The surface we are looking at is mostly a strand near the C-terminus of Prp, a ribosomal processing cysteine protease from Spirochaetota, together with the tail that follows it. Our binder, a nanobody, covers it with CDR1, CDR2 and framework residues.

Target: MIQIRIQTKRNEFVLEVEGHAGLGKKGEDILCASVSGMVQMLELGLLALAGLSEKNIEKKDGFLKLHCFFNQESDVLLKTFILSAKVLERQNPEKIKVFQIEKTVKQ

Starting nanobody: QVQLVESGGGLVQAGGSLRLSCAASGFKIKIYDMYWYRQAPGKEREWVAAISKDGDSTEYADSVKGRFTISRDNAKNTVYLQMNSLKPEDTAVYYCYVSGEGSYWGQGTQVTVSA

Co-folded model of the target and the binder:
Amino acid sequence: MIQIRIQTKRNEFVLEVEGHAGLGKKGEDILCASVSGMVQMLELGLLALAGLSEKNIEKKDGFLKLHCFFNQESDVLLKTFILSAKVLERQNPEKIKVFQIEKTVKQ
Amino acid sequence: QVQLVESGGGLVQAGGSLRLSCAASGFKIKIYDMYWYRQAPGKEREWVAAISKDGDSTEYADSVKGRFTISRDNAKNTVYLQMNSLKPEDTAVYYCYVSGEGSYWGQGTQVTVSA
Repeated sequence: MIQIRIQTKRNEFVLEVEGHAGLGKKGEDILCASVSGMVQMLELGLLALAGLSEKNIEKKDGFLKLHCFFNQESDVLLKTFILSAKVLERQNPEKIKVFQIEKTVKQ
Repeated sequence: QVQLVESGGGLVQAGGSLRLSCAASGFKIKIYDMYWYRQAPGKEREWVAAISKDGDSTEYADSVKGRFTISRDNAKNTVYLQMNSLKPEDTAVYYCYVSGEGSYWGQGTQVTVSA
């Protein structure tokens, strides 16, 4: 099971992704490779284009956690990642779960 | 017509417990993540708890971790919030929330915790 958790506040978000390398087979699993590619693309885009600091990334085999401030670039990158992840969840509901929490709601 | 109706609020002394219910109609909760929020006078509406559509994942705001428990009963189309060890700071209107094809809020239920 690949788990993707997004928690958002007014100025920042936390993304956790786990299980994207650990589907137990030889790394030939197209789904694991797809998620790993999406995570790598997001991480690089946030680092190079959106001001993410490496200090705010925790990374292990099949696990990524990052904490990033919202700006124009990171907002677009995160939204694009979530859209893509939800497509994969719809296609693979037993293998991918996306869970989003908005911590405060403007009235 | 989508509707969420909260119940179970009331007045309770600090250290007490309450159980909130959110009855959904017009849709089936089984395909949606469900949420509790709360709003104290003069403050923003803040997230309290969330439960995934399959019930396997729950998340809580730091201020309520270990004291509050969210649960769901898909057969009854109802979400619950068990609130233990209540504090005056928990005083608020509590709202059930779903986001799907649109954003829907319940009317809210008042929880008042006296010192």

Numbering runs sequentially along each chain, not by an antibody scheme. Every structure here is predicted, and every effect comes from comparing computed interfaces rather than from measurement.

## Variant 1

We begin with Ser52Asp, Asp56Gly, Gly100Asn and Ser103Glu in the binder. Ser52 rests against target Phe99, Asp56 grazes target Lys97, and the CDR3 pair make no lasting contact. In silico, the variant ties with the starting design, which remains the current lead. Asp52 keeps the Phe99 contact and adds a salt bridge to Lys97, with no net benefit in this combination.

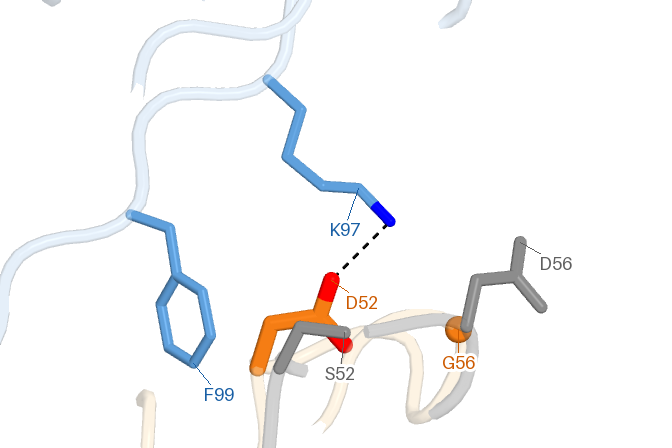
Ser52Asp and Asp56Gly near target Lys97 and Phe99, with old side chains gray, new ones orange and target residues blue. Only one of the repeated predictions is pictured each time, with dashes for its possible hydrogen bonds; the text goes by what most predictions agree on, which may be fewer bonds.

## Variant 2

Ser52Asp returns with Lys53Phe and Glu101Asp. Binder Lys53 forms a salt bridge with target Glu89, while Glu101 has no regular partner. This variant underperforms badly in silico, yielding no reliable complex. Phenylalanine cannot replace that charge pair, but we cannot assign blame to one substitution.

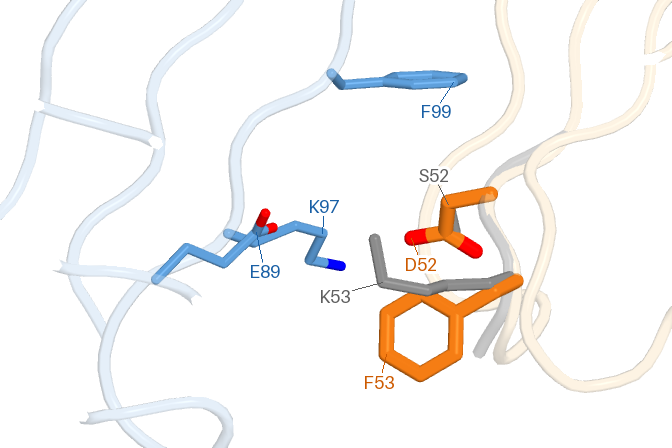
Ser52Asp and Lys53Phe, overlaid on the lead's pose, with target Glu89, Lys97 and Phe99.

## Variant 3

Next come Asp33Glu, Tyr35Ser and Asp54Asn. Binder Asp33 lies against target Phe99, and Asp54 pairs with target Lys97. Tyr35 hydrogen-bonds to the target's Gln100 backbone and packs against its Ile101. The variant falls far short of the lead in silico, and its placement is uncertain. Losing the ring at 35 or the charge at 54 could each contribute.

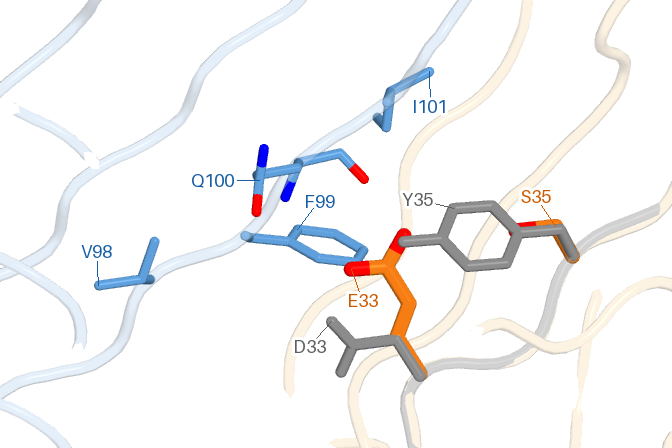
Asp33Glu and Tyr35Ser, overlaid on the lead's pose, along target Val98 to Ile101.

## Variant 4

Here we have Ala50Ser, Lys53Arg, Asp56Phe and Glu59Asp. Binder Ala50 and Glu59 both touch target Phe99 and Ile101, Lys53 pairs with target Glu89, and Asp56 brushes target Lys97. In silico it underperforms heavily, with no dependable pose. Adding a hydroxyl at 50 and shortening 59 may disturb the hydrophobic patch, though neither is tested alone.

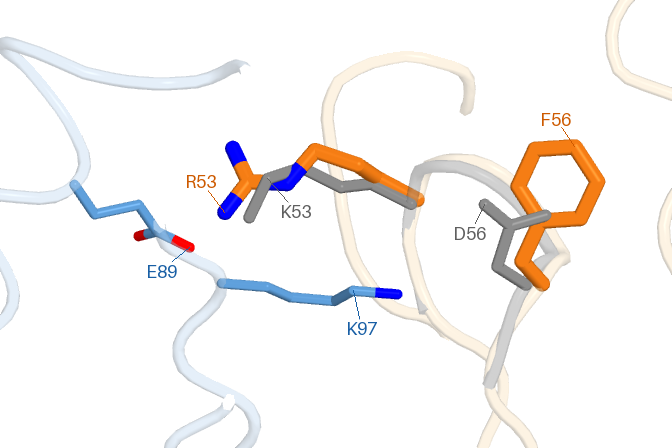
Lys53Arg and Asp56Phe, overlaid on the lead's pose, with target Glu89 and Lys97.

## Variant 5

Now take Ile51Lys, Lys53Ser, Asp54Tyr and Ser57Ile. Binder Ile51 only skims target Phe99, while Lys53 and Asp54 form salt bridges with target Glu89 and Lys97, respectively. Ser57 hydrogen-bonds to Lys97 and touches Phe99.

The variant outperforms the starting design in silico and becomes the current lead. Tyr54 packs against target Met1, Pro93 and Lys97, and hydrogen-bonds to Glu89 and the backbone of Pro93 and Ile96. Ile57 covers target Gln3 and Phe99. Binder Asp33 takes over the salt bridge to Lys97, while Glu59 loses Phe99. Broader packing plausibly outweighs the lost charge pairing, but the credit belongs to the set.

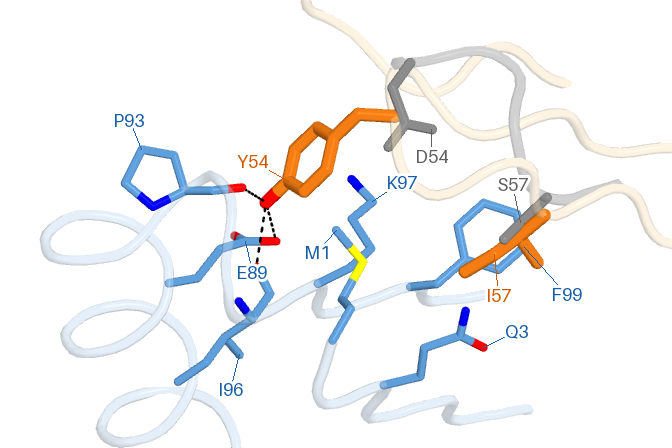
Ser57Ile and Asp54Tyr among target Met1, Gln3, Glu89, Pro93, Ile96, Lys97 and Phe99.

## Variant 6

To this lead we add Asp33Glu, Lys51Leu, Gly55His and Ile57Tyr. Binder Asp33 engages target Lys97 and Phe99, and Ile57 covers Gln3 and Phe99. Lys51 grazes Phe99, and Gly55 grazes the target's Met1 and Gln3. It underperforms by a wide margin in silico, without a credible pose. Larger side chains at 33, 55 and 57 may crowd the interface.

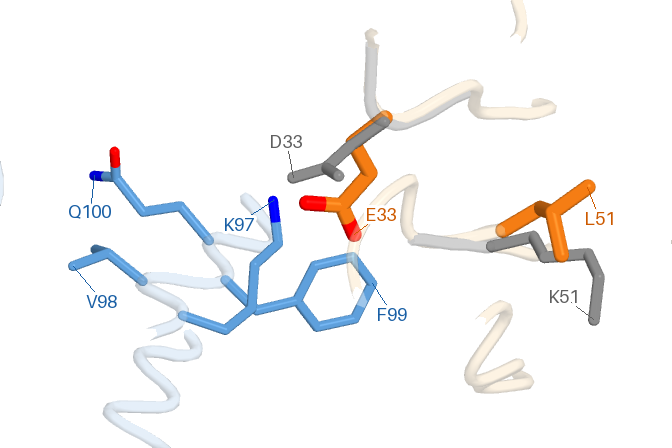
Asp33Glu and Lys51Leu, overlaid on the lead's pose, along target Lys97 to Gln100.

## Variant 7

Consider Asp33Gln, Ser52Leu and Glu59Phe. Binder Asp33 and Ser52 both contact target Phe99, Asp33 also pairs with Lys97, and Glu59 touches target Ile101. We see severe underperformance in silico and no trustworthy arrangement. Glutamine cannot form the salt bridge, and the added bulk may not fit.

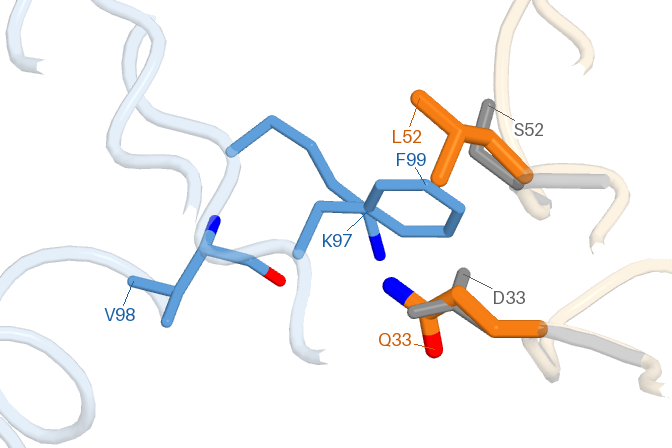
Asp33Gln and Ser52Leu, overlaid on the lead's pose, with target Lys97, Val98 and Phe99.

## Variant 8

Lys51Tyr alone changes a binder residue that hardly reaches target Phe99. The variant underperforms in silico. Tyrosine makes equally little contact, and binder Glu59 actually gains a salt bridge to target Arg5 and packing on Phe99. The contacts do not explain the decline.

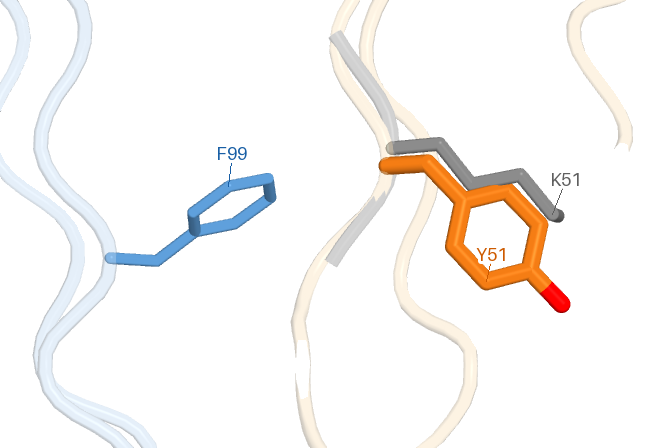
Lys51Tyr beside target Phe99.

## Variant 9

Tyr35Pro replaces the binder ring that packs against target Gln100 and Ile101 and hydrogen-bonds to the Gln100 backbone. In silico, this one underperforms drastically, with no reliable docking. Proline cannot reproduce those interactions and may also distort the binder's strand.

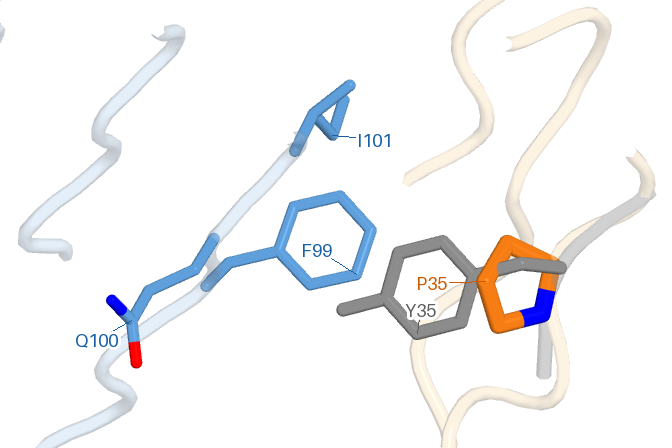
Tyr35Pro, overlaid on the lead's pose, with target Phe99, Gln100 and Ile101.

## Variant 10

Tyr35Ser, now alone, changes the same contact with target Gln100 and Ile101. It too greatly underperforms in silico, leaving the pose uncertain. Serine suits a strand better than proline and has a hydroxyl, so what is missing is probably tyrosine's reach and packing surface.

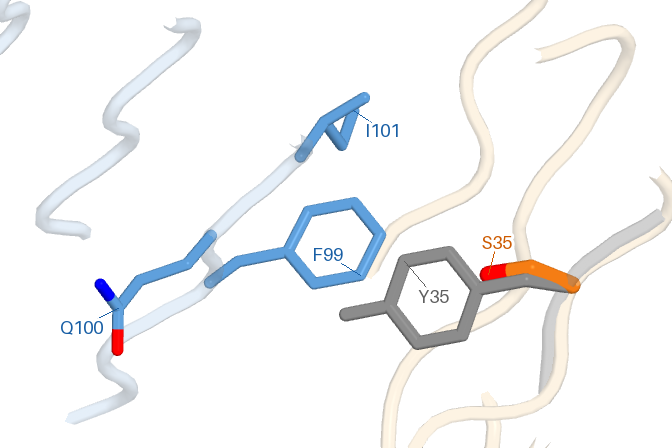
Tyr35Ser with target Phe99, Gln100 and Ile101.

## Variant 11

We turn to Asp33Phe, Ser52Thr, Ser53Leu and Ile57Leu. Binder Asp33, Ser52 and Ile57 surround target Phe99. Asp33 also pairs with target Lys97, which Ser53 lightly touches. The result is steep underperformance in silico, with no convincing complex. Losing the charge and reshaping the packing around Phe99 are both plausible causes.

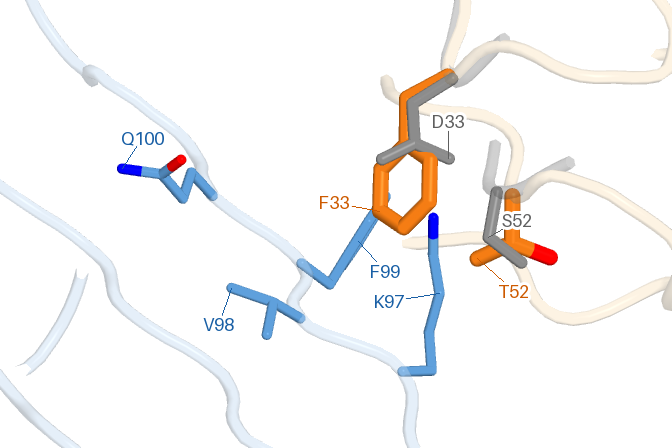
Asp33Phe and Ser52Thr, overlaid on the lead's pose, along target Lys97 to Gln100.

## Variant 12

Ser99Glu changes a binder CDR3 residue with no persistent target contact. It outperforms the current lead in silico and is carried forward. The glutamate finds no stable partner either, but binder Glu44 now packs against target Thr104, and Tyr54 against target Glu94. The effect appears indirect.

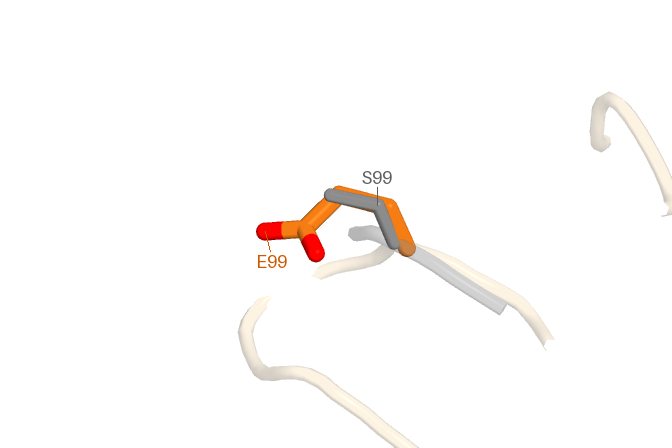
Ser99Glu, with no target residue close enough to draw.

## Variant 13

Ile31Tyr alters a binder CDR1 position that does not consistently touch the target. In silico the variant is level with the lead, which we keep. Tyr31 gains no regular partner, and binder Glu44 loses target Thr104 without evident cost.

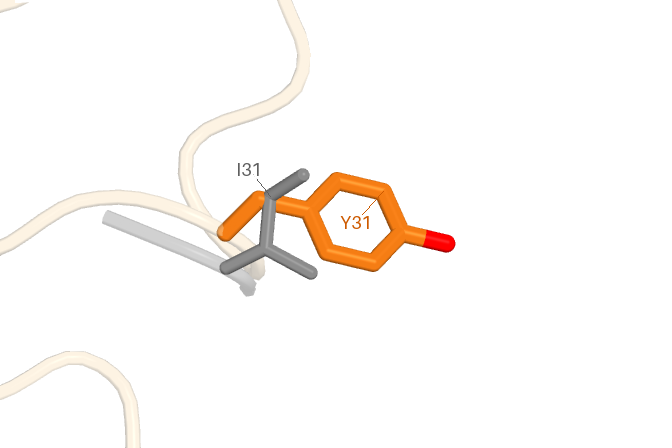
Ile31Tyr, with no target residue close enough to draw.

## Variant 14

Ile31Tyr reappears with Lys28Thr and Asp56Ser, all at binder positions now lacking sustained target contact. Together they outperform the lead in silico, and all are retained. None of the new residues engages the target steadily, so contacts offer no explanation. Since Ile31Tyr alone is neutral, the gain presumably needs at least one of the others.

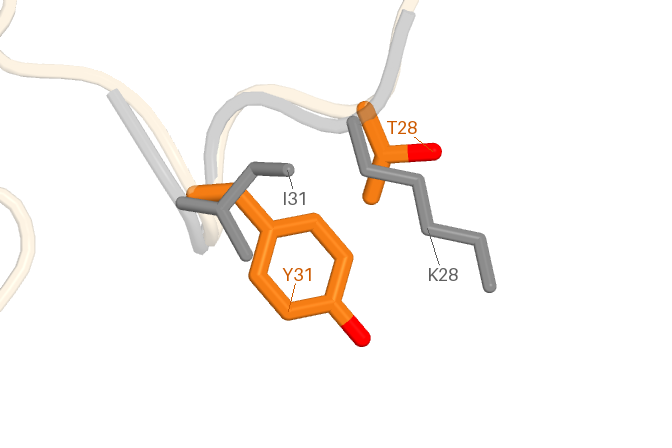
Lys28Thr and Ile31Tyr, with no target residue close enough to draw.

## Variant 15

Asp33Thr, Tyr35Trp and Glu59Gln change the binder's contacts with target Lys97 and Phe99, with Gln100 and Ile101, and with Ile101, respectively. The variant underperforms sharply in silico, and no pose is secure. Threonine gives up the salt bridge, and tryptophan, though aromatic, lacks tyrosine's hydroxyl. Either could matter.

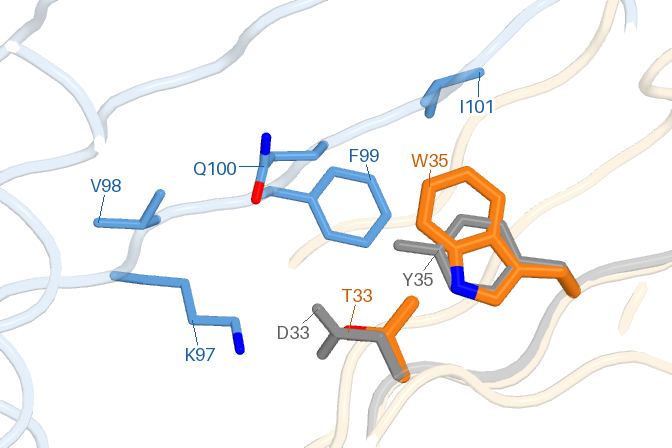
Tyr35Trp and Asp33Thr, overlaid on the lead's pose, along target Lys97 to Ile101.

## Variant 16

Ser53Ala removes a binder hydroxyl that, in the current lead, hydrogen-bonds to target Lys97. In silico, it underperforms. Alanine only brushes Lys97, and binder Tyr54 loses its packing against target Glu94. The serine's hydrogen bond probably helps position this loop.

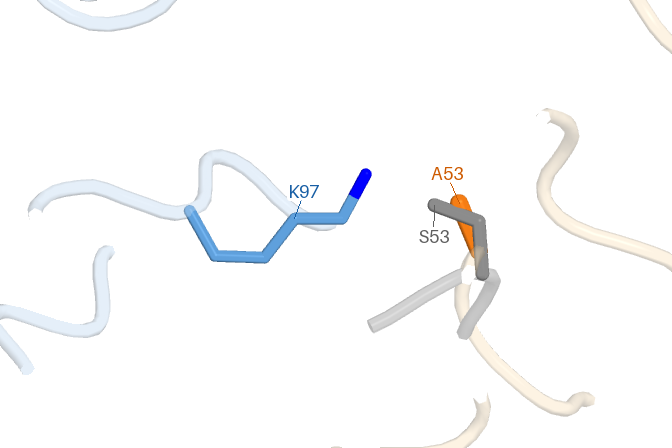
Ser53Ala beside target Lys97.

## What this target wants

The best design is variant 14, which far outperforms the starting nanobody in silico and has a confidently predicted interface. It carries Lys28Thr, Ile31Tyr, Ile51Lys, Lys53Ser, Asp54Tyr, Asp56Ser, Ser57Ile and Ser99Glu.

Final nanobody: QVQLVESGGGLVQAGGSLRLSCAASGFTIKYYDMYWYRQAPGKEREWVAAKSSYGSITEYADSVKGRFTISRDNAKNTVYLQMNSLKPEDTAVYYCYVEGEGSYWGQGTQVTVSA

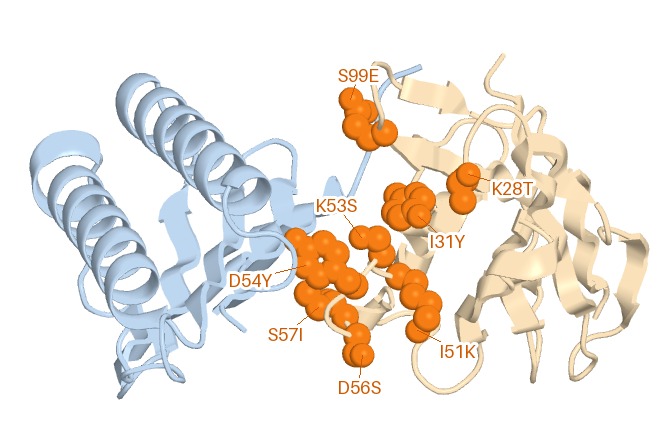
The final complex, with the target pale blue, the binder pale orange and side chains that differ from the start as orange spheres.

The predictions favor a binder that follows the target's strand and tail. Binder Tyr35 reaches the Gln100 backbone and packs against Ile101. In the framework, Tyr37, Trp47 and Arg45 hydrogen-bond to the backbone of target Glu102, Lys103 and Val105, while Glu44 pairs with target Arg10. Those framework residues are never varied, so their importance is inferred from structure alone.

Around target Phe99, the modelled interface has small binder residues at 50 and 52 and a hydrophobic isoleucine at 57. Target Lys97 is met by a short acid at 33 and a hydroxyl at 53. Tyrosine at 54 supplies both packing and hydrogen bonding near target Met1, Glu89 and Ile96.

The predictions argue against proline or serine at binder 35, alanine at 53 and tyrosine at 51. Every variant that replaces Asp33 also fares far worse, although always with other substitutions. Positions without direct contact deserve attention too, since changes there can improve the computed interface.